Editing a minibinder against a plasmid pRiA4b Orf3-like domain-containing protein

The target was a plasmid pRiA4b Orf3-like domain-containing protein from Verrucomicrobiota.

Target sequence: MQEYHFKIQYDDFSAELTVGGDQSLYALAQLIIKAVGFDFDHAFQFCDNLKNPYRSEECYTLFADMGEGDENPGVKKTRVSEVFRPRRKMIFHFDYGDDWFFLVTCTTVKESAAKRPFKKIVSTQGTPPTQYQYPGEDAPPPF

Starting binder sequence: MLSRAKARRRLLRAGRKARRLRRSGRLGRRRREKLLEEMAFFFRPIADDPEYRRIYEALARAA

All structures and outcomes were computed rather than measured, with each effect judged by comparing predicted interfaces.

Trial 1 changed R to K at position 31 of the starting binder, the first parent. This second-helix arginine touched target Y54, hydrogen-bonded to the G97 backbone and formed a salt bridge with D99. The parent was predicted to be much the better binder, and was kept. The variant could not be placed reliably, perhaps because this design needed arginine's longer reach.

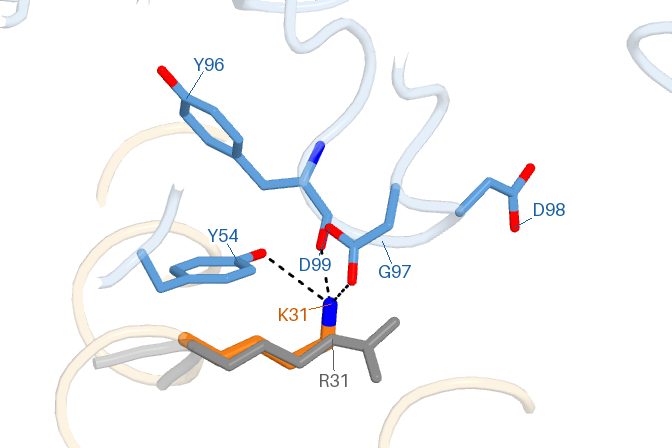
R to K at position 31, with the old side chain gray, the new one orange, and target residues including Y54, G97 and D99 blue. Only one of the repeated predictions is pictured each time, with dashes for its possible hydrogen bonds; some don't hold up in repeat predictions, and the text doesn't count them.

Trial 2 changed E to Q at position 37, where the second-helix glutamate rested on target F63 near the like-charged D70. The predicted outcome, against the parent, was a large loss. No dependable binding arrangement emerged, so removing an apparent repulsion was not enough, and the contacts left the loss unexplained.

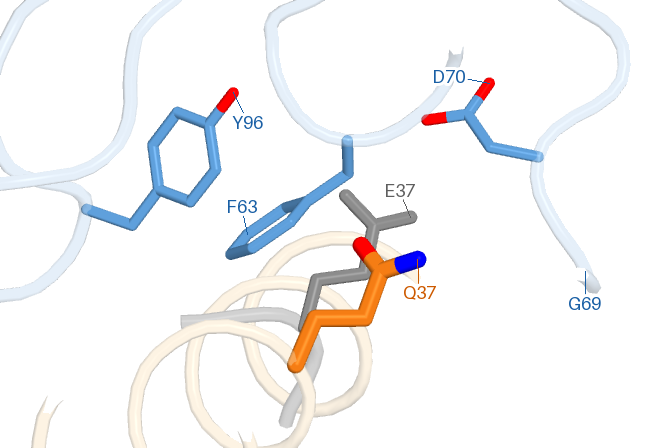
E to Q at position 37, beside target F63, D70 and Y96.

Trial 3 replaced the same glutamate beside target F63 and D70, with E to V at position 37. Modelled affinity fell far below the parent's. Valine touched target F63 and Y96, but binder R10 and R13 each lost a salt bridge and R31 lost its backbone hydrogen bond. The local packing probably did not repay those losses.

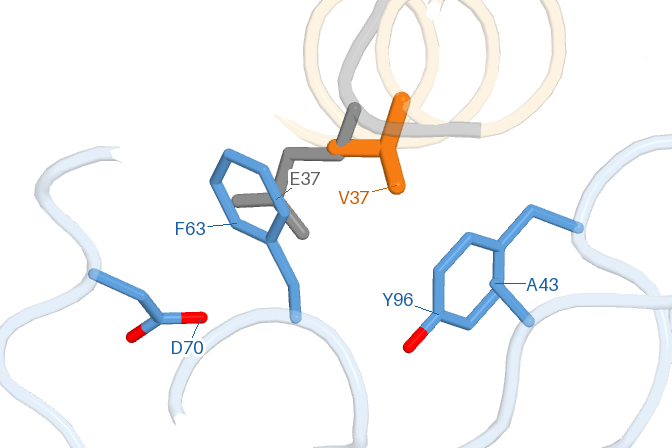
E to V at position 37, beside target A43, F63, D70 and Y96.

Trial 4 combined R to P at position 13, R to Q at position 16 and L to K at position 35. In the binder's first helix, R13 paired with target D95, D98 and E137, and R16 bonded to the target's A139 backbone. Binder L35 grazed target Y96 and G97. The predicted consequence for complex formation was a large loss. The binder's placement became uncertain. Proline could have disrupted both helix and salt bridges, but no edit was isolated.

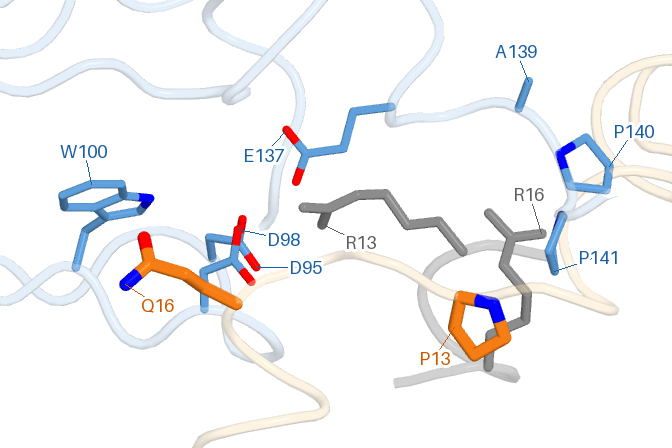
R to P at position 13 and R to Q at position 16, overlaid on the parent's pose near target D95, D98, E137 and A139.

Trial 5 combined L to I at position 35, E to Q at position 37 and R to V at position 44. The leucine had brushed target Y96 and G97, the glutamate touched F63, and the arginine paired with E68. The variant was predicted to roughly match the parent, which stayed. Isoleucine packed against target Y96 and G97, glutamine kept F63, and valine made no lasting contact. Better packing may have offset the missing salt bridge.

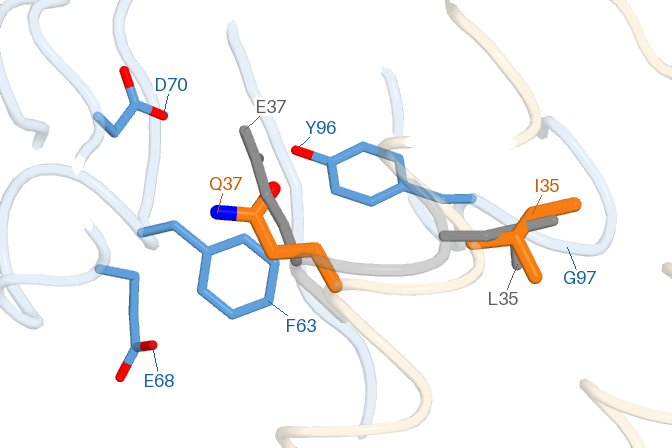
E to Q at position 37 and L to I at position 35, near target F63, Y96 and G97.

Trial 6 changed L to P at position 35, the second-helix leucine that skimmed target Y96 and G97. The computed outcome was a large loss relative to the parent. There was no reliable pose, plausibly because proline, which cannot donate a backbone hydrogen bond, distorted the helix.

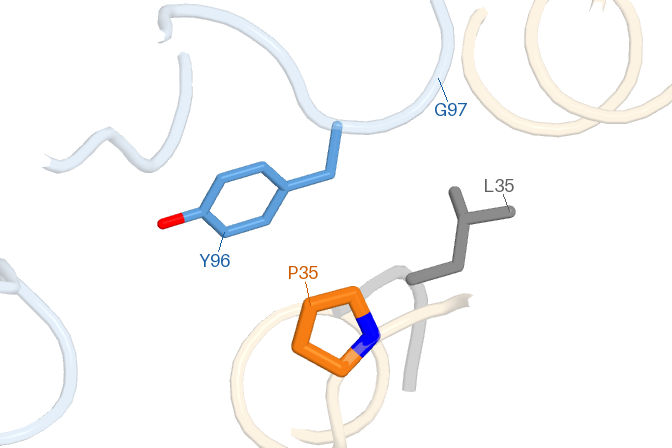
L to P at position 35, overlaid on the parent's pose beside target Y96 and G97.

Trial 7 combined L to I at position 35, E to Q at position 37 and I to R at position 55. Binder L35 lay by target Y96 and G97, and binder E37 on target F63, while the third-helix I55 had no steady contact. Predicted affinity rose, and this variant became the parent. Isoleucine again settled against target Y96 and G97, and glutamine kept F63 without repelling D70. Binder R55 made no steady contact, and R10 lost its bridge to target D138. Snugger packing with less repulsion may have helped, but no single edit could be credited.

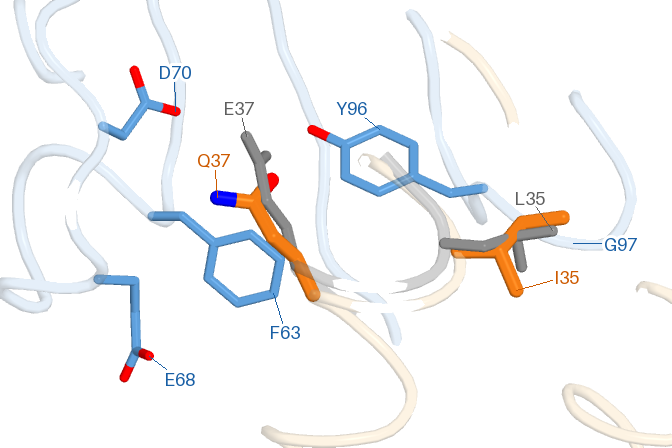
E to Q at position 37 and L to I at position 35, near target F63, D70, Y96 and G97.

Trial 8 repeated R to K at position 31 on the new parent, whose arginine engaged target Y54, G97 and D99. The expected effect on complex formation was a gain, and the edit was carried forward. Lysine kept those partners and added a hydrogen bond to the target's Y96 backbone. Given trial 1, its fit probably depended on the intervening edits, perhaps the isoleucine one helical turn away.

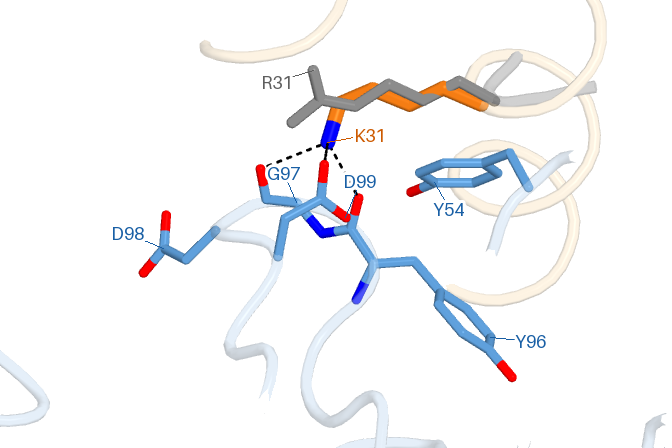
R to K at position 31, beside target Y54, Y96, G97 and D99.

Trial 9 changed K to M at position 31, where lysine bonded to the target's Y96 and G97 backbone and paired with D99. The parent was predicted to remain far the better binder. The variant found no convincing placement. Methionine is similar in length but uncharged, which suggested that the charged tip mattered.

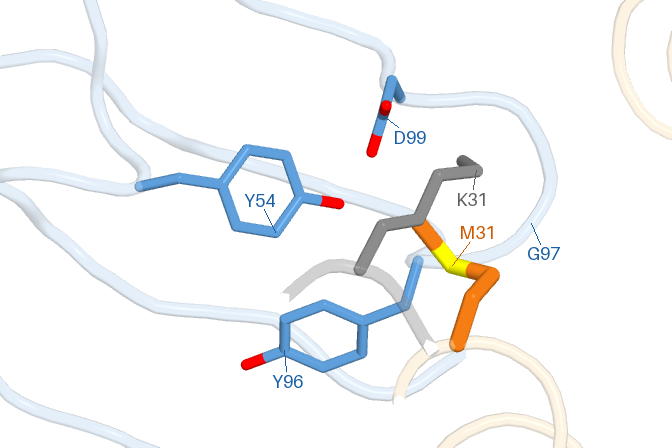
K to M at position 31, beside target Y54, Y96, G97 and D99.

Trial 10 reversed the charge facing target D99, with K to E at position 31. Compared with the parent, the predicted result was a large loss. Glutamate kept only target Y54, the binder shifted, and binder R13 and K17 lost their bridges to target D98. An acid was probably repelled by the aspartate and backbone carbonyls that had suited lysine.

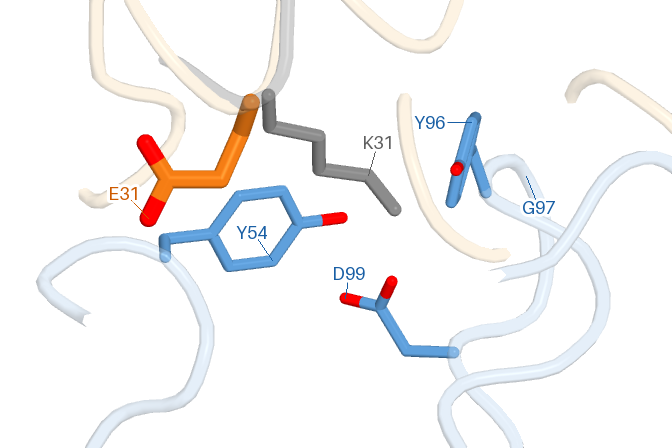
K to E at position 31, beside target Y54, Y96, G97 and D99.

Trial 11 changed E to V at position 38. This second-helix glutamate hydrogen-bonded to target H42 and the backbone of A43 and Y96, despite the nearby D95. Modelled affinity dropped far below the parent's. The binder moved, with valine touching target F63 and P142, and binder L2 and R10 losing contacts with target D41. The hydrogen bonds, which valine's side chain cannot make, had probably anchored the pose.

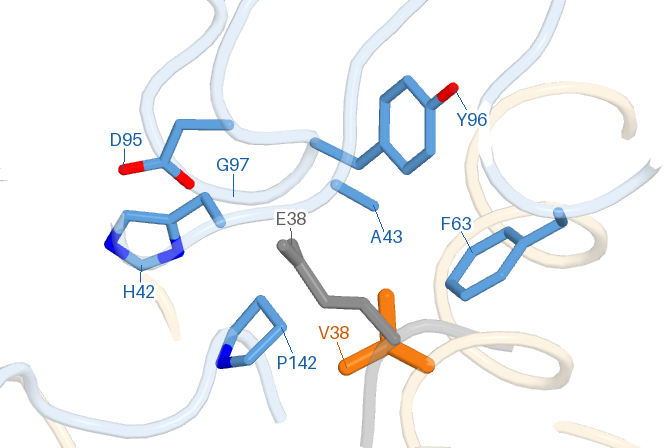
E to V at position 38, with target H42, A43, F63, Y96 and P142.

Trial 12 changed I to V at position 35, where isoleucine lay against target Y96 and G97. It made essentially no difference to predicted complex formation, and the parent stayed. Valine held on to target Y96 alone, suggesting that a smaller branched side chain sufficed.

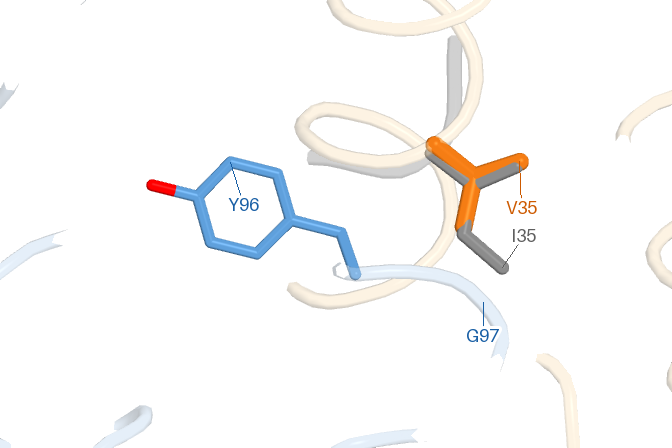
I to V at position 35, beside target Y96 and G97.

Trial 13 combined R to I at position 9, R to H at position 13 and K to Y at position 34. Binder R9 had no steady contact in this parent, R13 engaged target D98 and Y132, and K34 bonded to target Q45 and touched Y54 and Y96. The parent was predicted to outperform the variant by far. Isoleucine found no partner and histidine only grazed the target, while tyrosine kept lysine's partners and added target H93. The missing salt bridge was a plausible cause, though the edits were not separated.

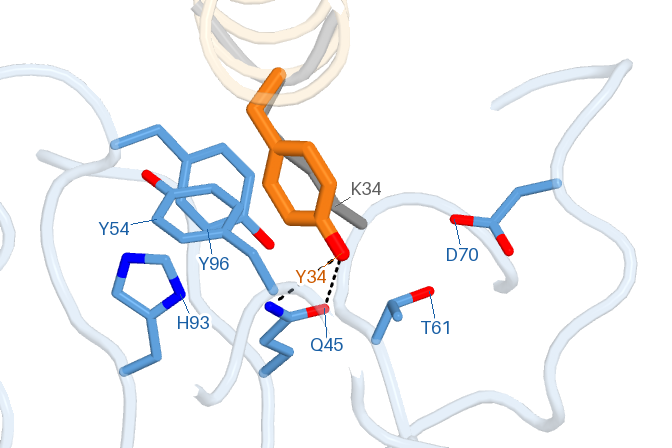
K to Y at position 34, among target Q45, Y54, H93 and Y96.

Trial 14 changed K to V at position 17, a first-helix lysine that touched target G97 and paired with D98. The computed outcome against the parent was a large loss. Valine kept target G97 but not the salt bridge, and binder L2 and R10 let go of target D41 and Y132, respectively. The charge may have helped seat the whole helix.

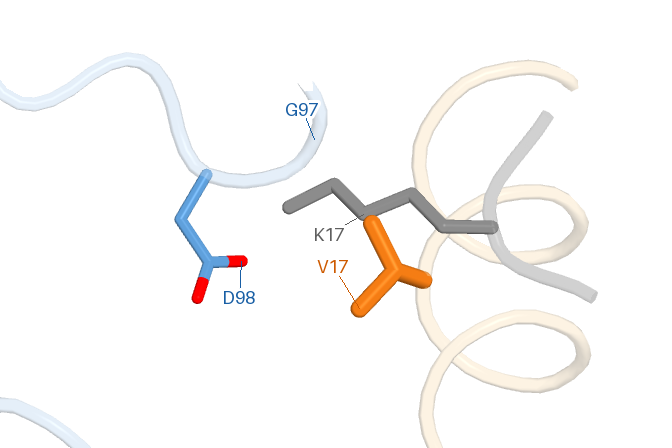
K to V at position 17, beside target G97 and D98.

Trial 15 changed E to Y at position 38, the glutamate bonded to target H42, A43 and Y96. Expected affinity was much lower than the parent's. No trustworthy pose remained, probably because the bulky ring could not reproduce the carboxylate's hydrogen bonds.

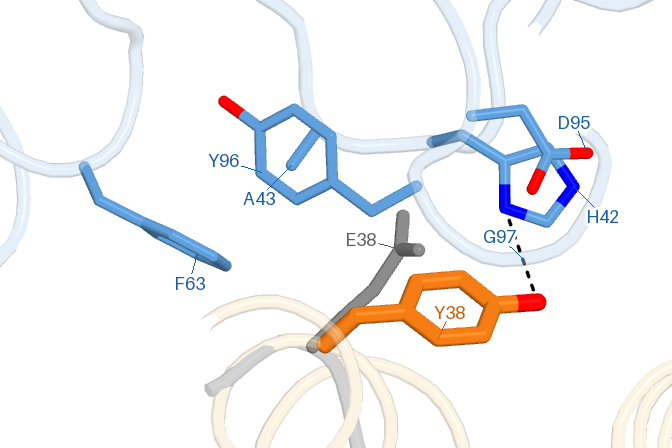
E to Y at position 38, among target H42, A43, D95 and Y96.

Trial 16 changed K to L at position 34, where lysine lay against target Y54 and Y96 and bonded to Q45. The predicted effect on complex formation was a large loss. The binder could not be positioned with confidence. Leucine lacks the reach and polar tip that this site seemed to need.

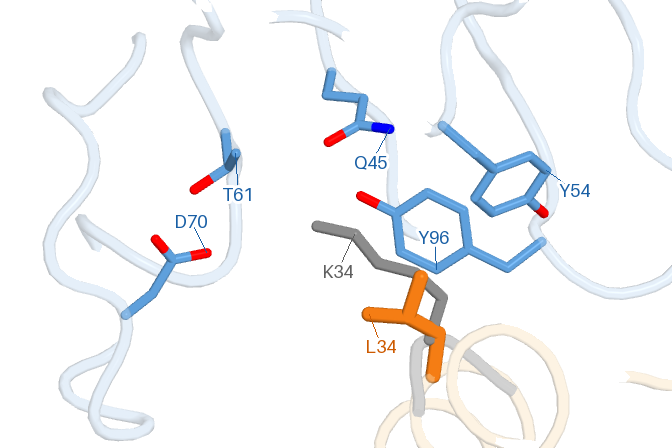
K to L at position 34, among target Q45, Y54 and Y96.

Trial 17 changed E to D at position 38, shortening the acid that bonded to target H42, A43 and Y96. The variant was predicted to outperform the parent, and replaced it. Aspartate kept those hydrogen bonds, while binder K6 gained a salt bridge with target D39, and binder K34 and Q37 gained packing against target Q45 and Y96, respectively. The shorter anchor may have drawn the surfaces closer.

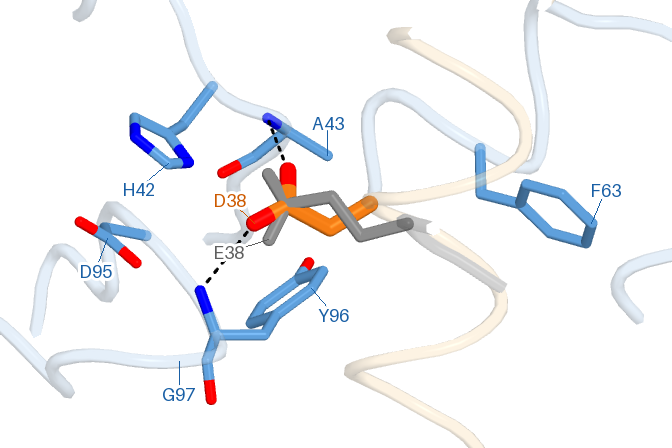
E to D at position 38, among target H42, A43, D95 and Y96.

Trial 18 combined A to V at position 14, E to Q at position 33 and A to V at position 60, one in each helix and none in steady contact with the target. The modelled outcome was a large loss against the parent. No reliable complex emerged, and the contacts did not explain why. The larger valines might have crowded the binder's fold.

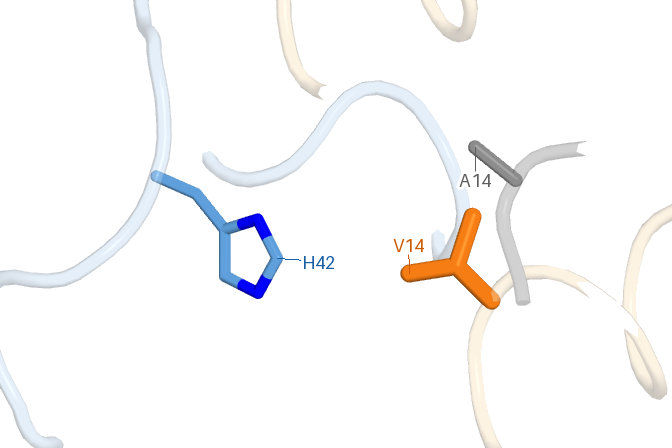
A to V at position 14, near target H42.

Trial 19 changed L to E at position 59, a third-helix leucine away from the target. Predicted affinity fell sharply relative to the parent. The pose became uncertain, and with no direct contact to account for that, one possibility was that the charge disturbed packing between the binder's helices.

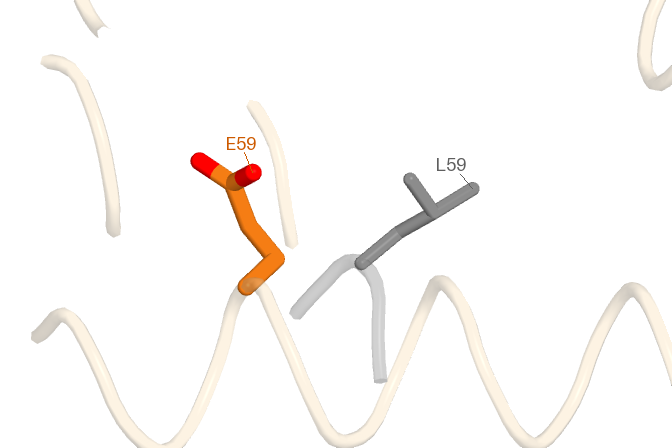
L to E at position 59, overlaid on the parent's pose, with no target residue close enough to draw.

The best design came from trial 17 and was predicted to bind far better than the start. It carried R to K at position 31, L to I at position 35, E to Q at position 37, E to D at position 38 and I to R at position 55.

Final binder sequence: MLSRAKARRRLLRAGRKARRLRRSGRLGRRKREKILQDMAFFFRPIADDPEYRRRYEALARAA

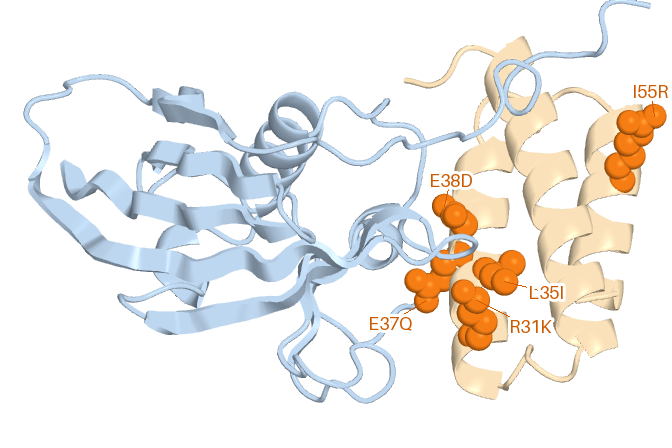
The final complex, with the target pale blue, the binder pale orange and the side chains that differ from the start as orange spheres.

The predictions favored a binder whose second helix gripped the region around target Y96. Position 38 needed an acid, preferably aspartate, to bond with target H42 and the nearby backbone. Position 31 needed a positive charge facing target D99, with lysine preferred only after other edits. Lysine suited position 34, reaching target Q45, and either isoleucine or valine suited position 35. Glutamine at position 37 was favored only in combination.

Around that center, binder K6, R10, R13 and K17 met the target's acidic loops with positive charges, while binder F41 and F42, never edited, packed against the target around H42. The predictions argued against removing the charges at positions 17, 31, 34 and 38, placing proline in the helices, and assuming that a position without target contacts was free to change.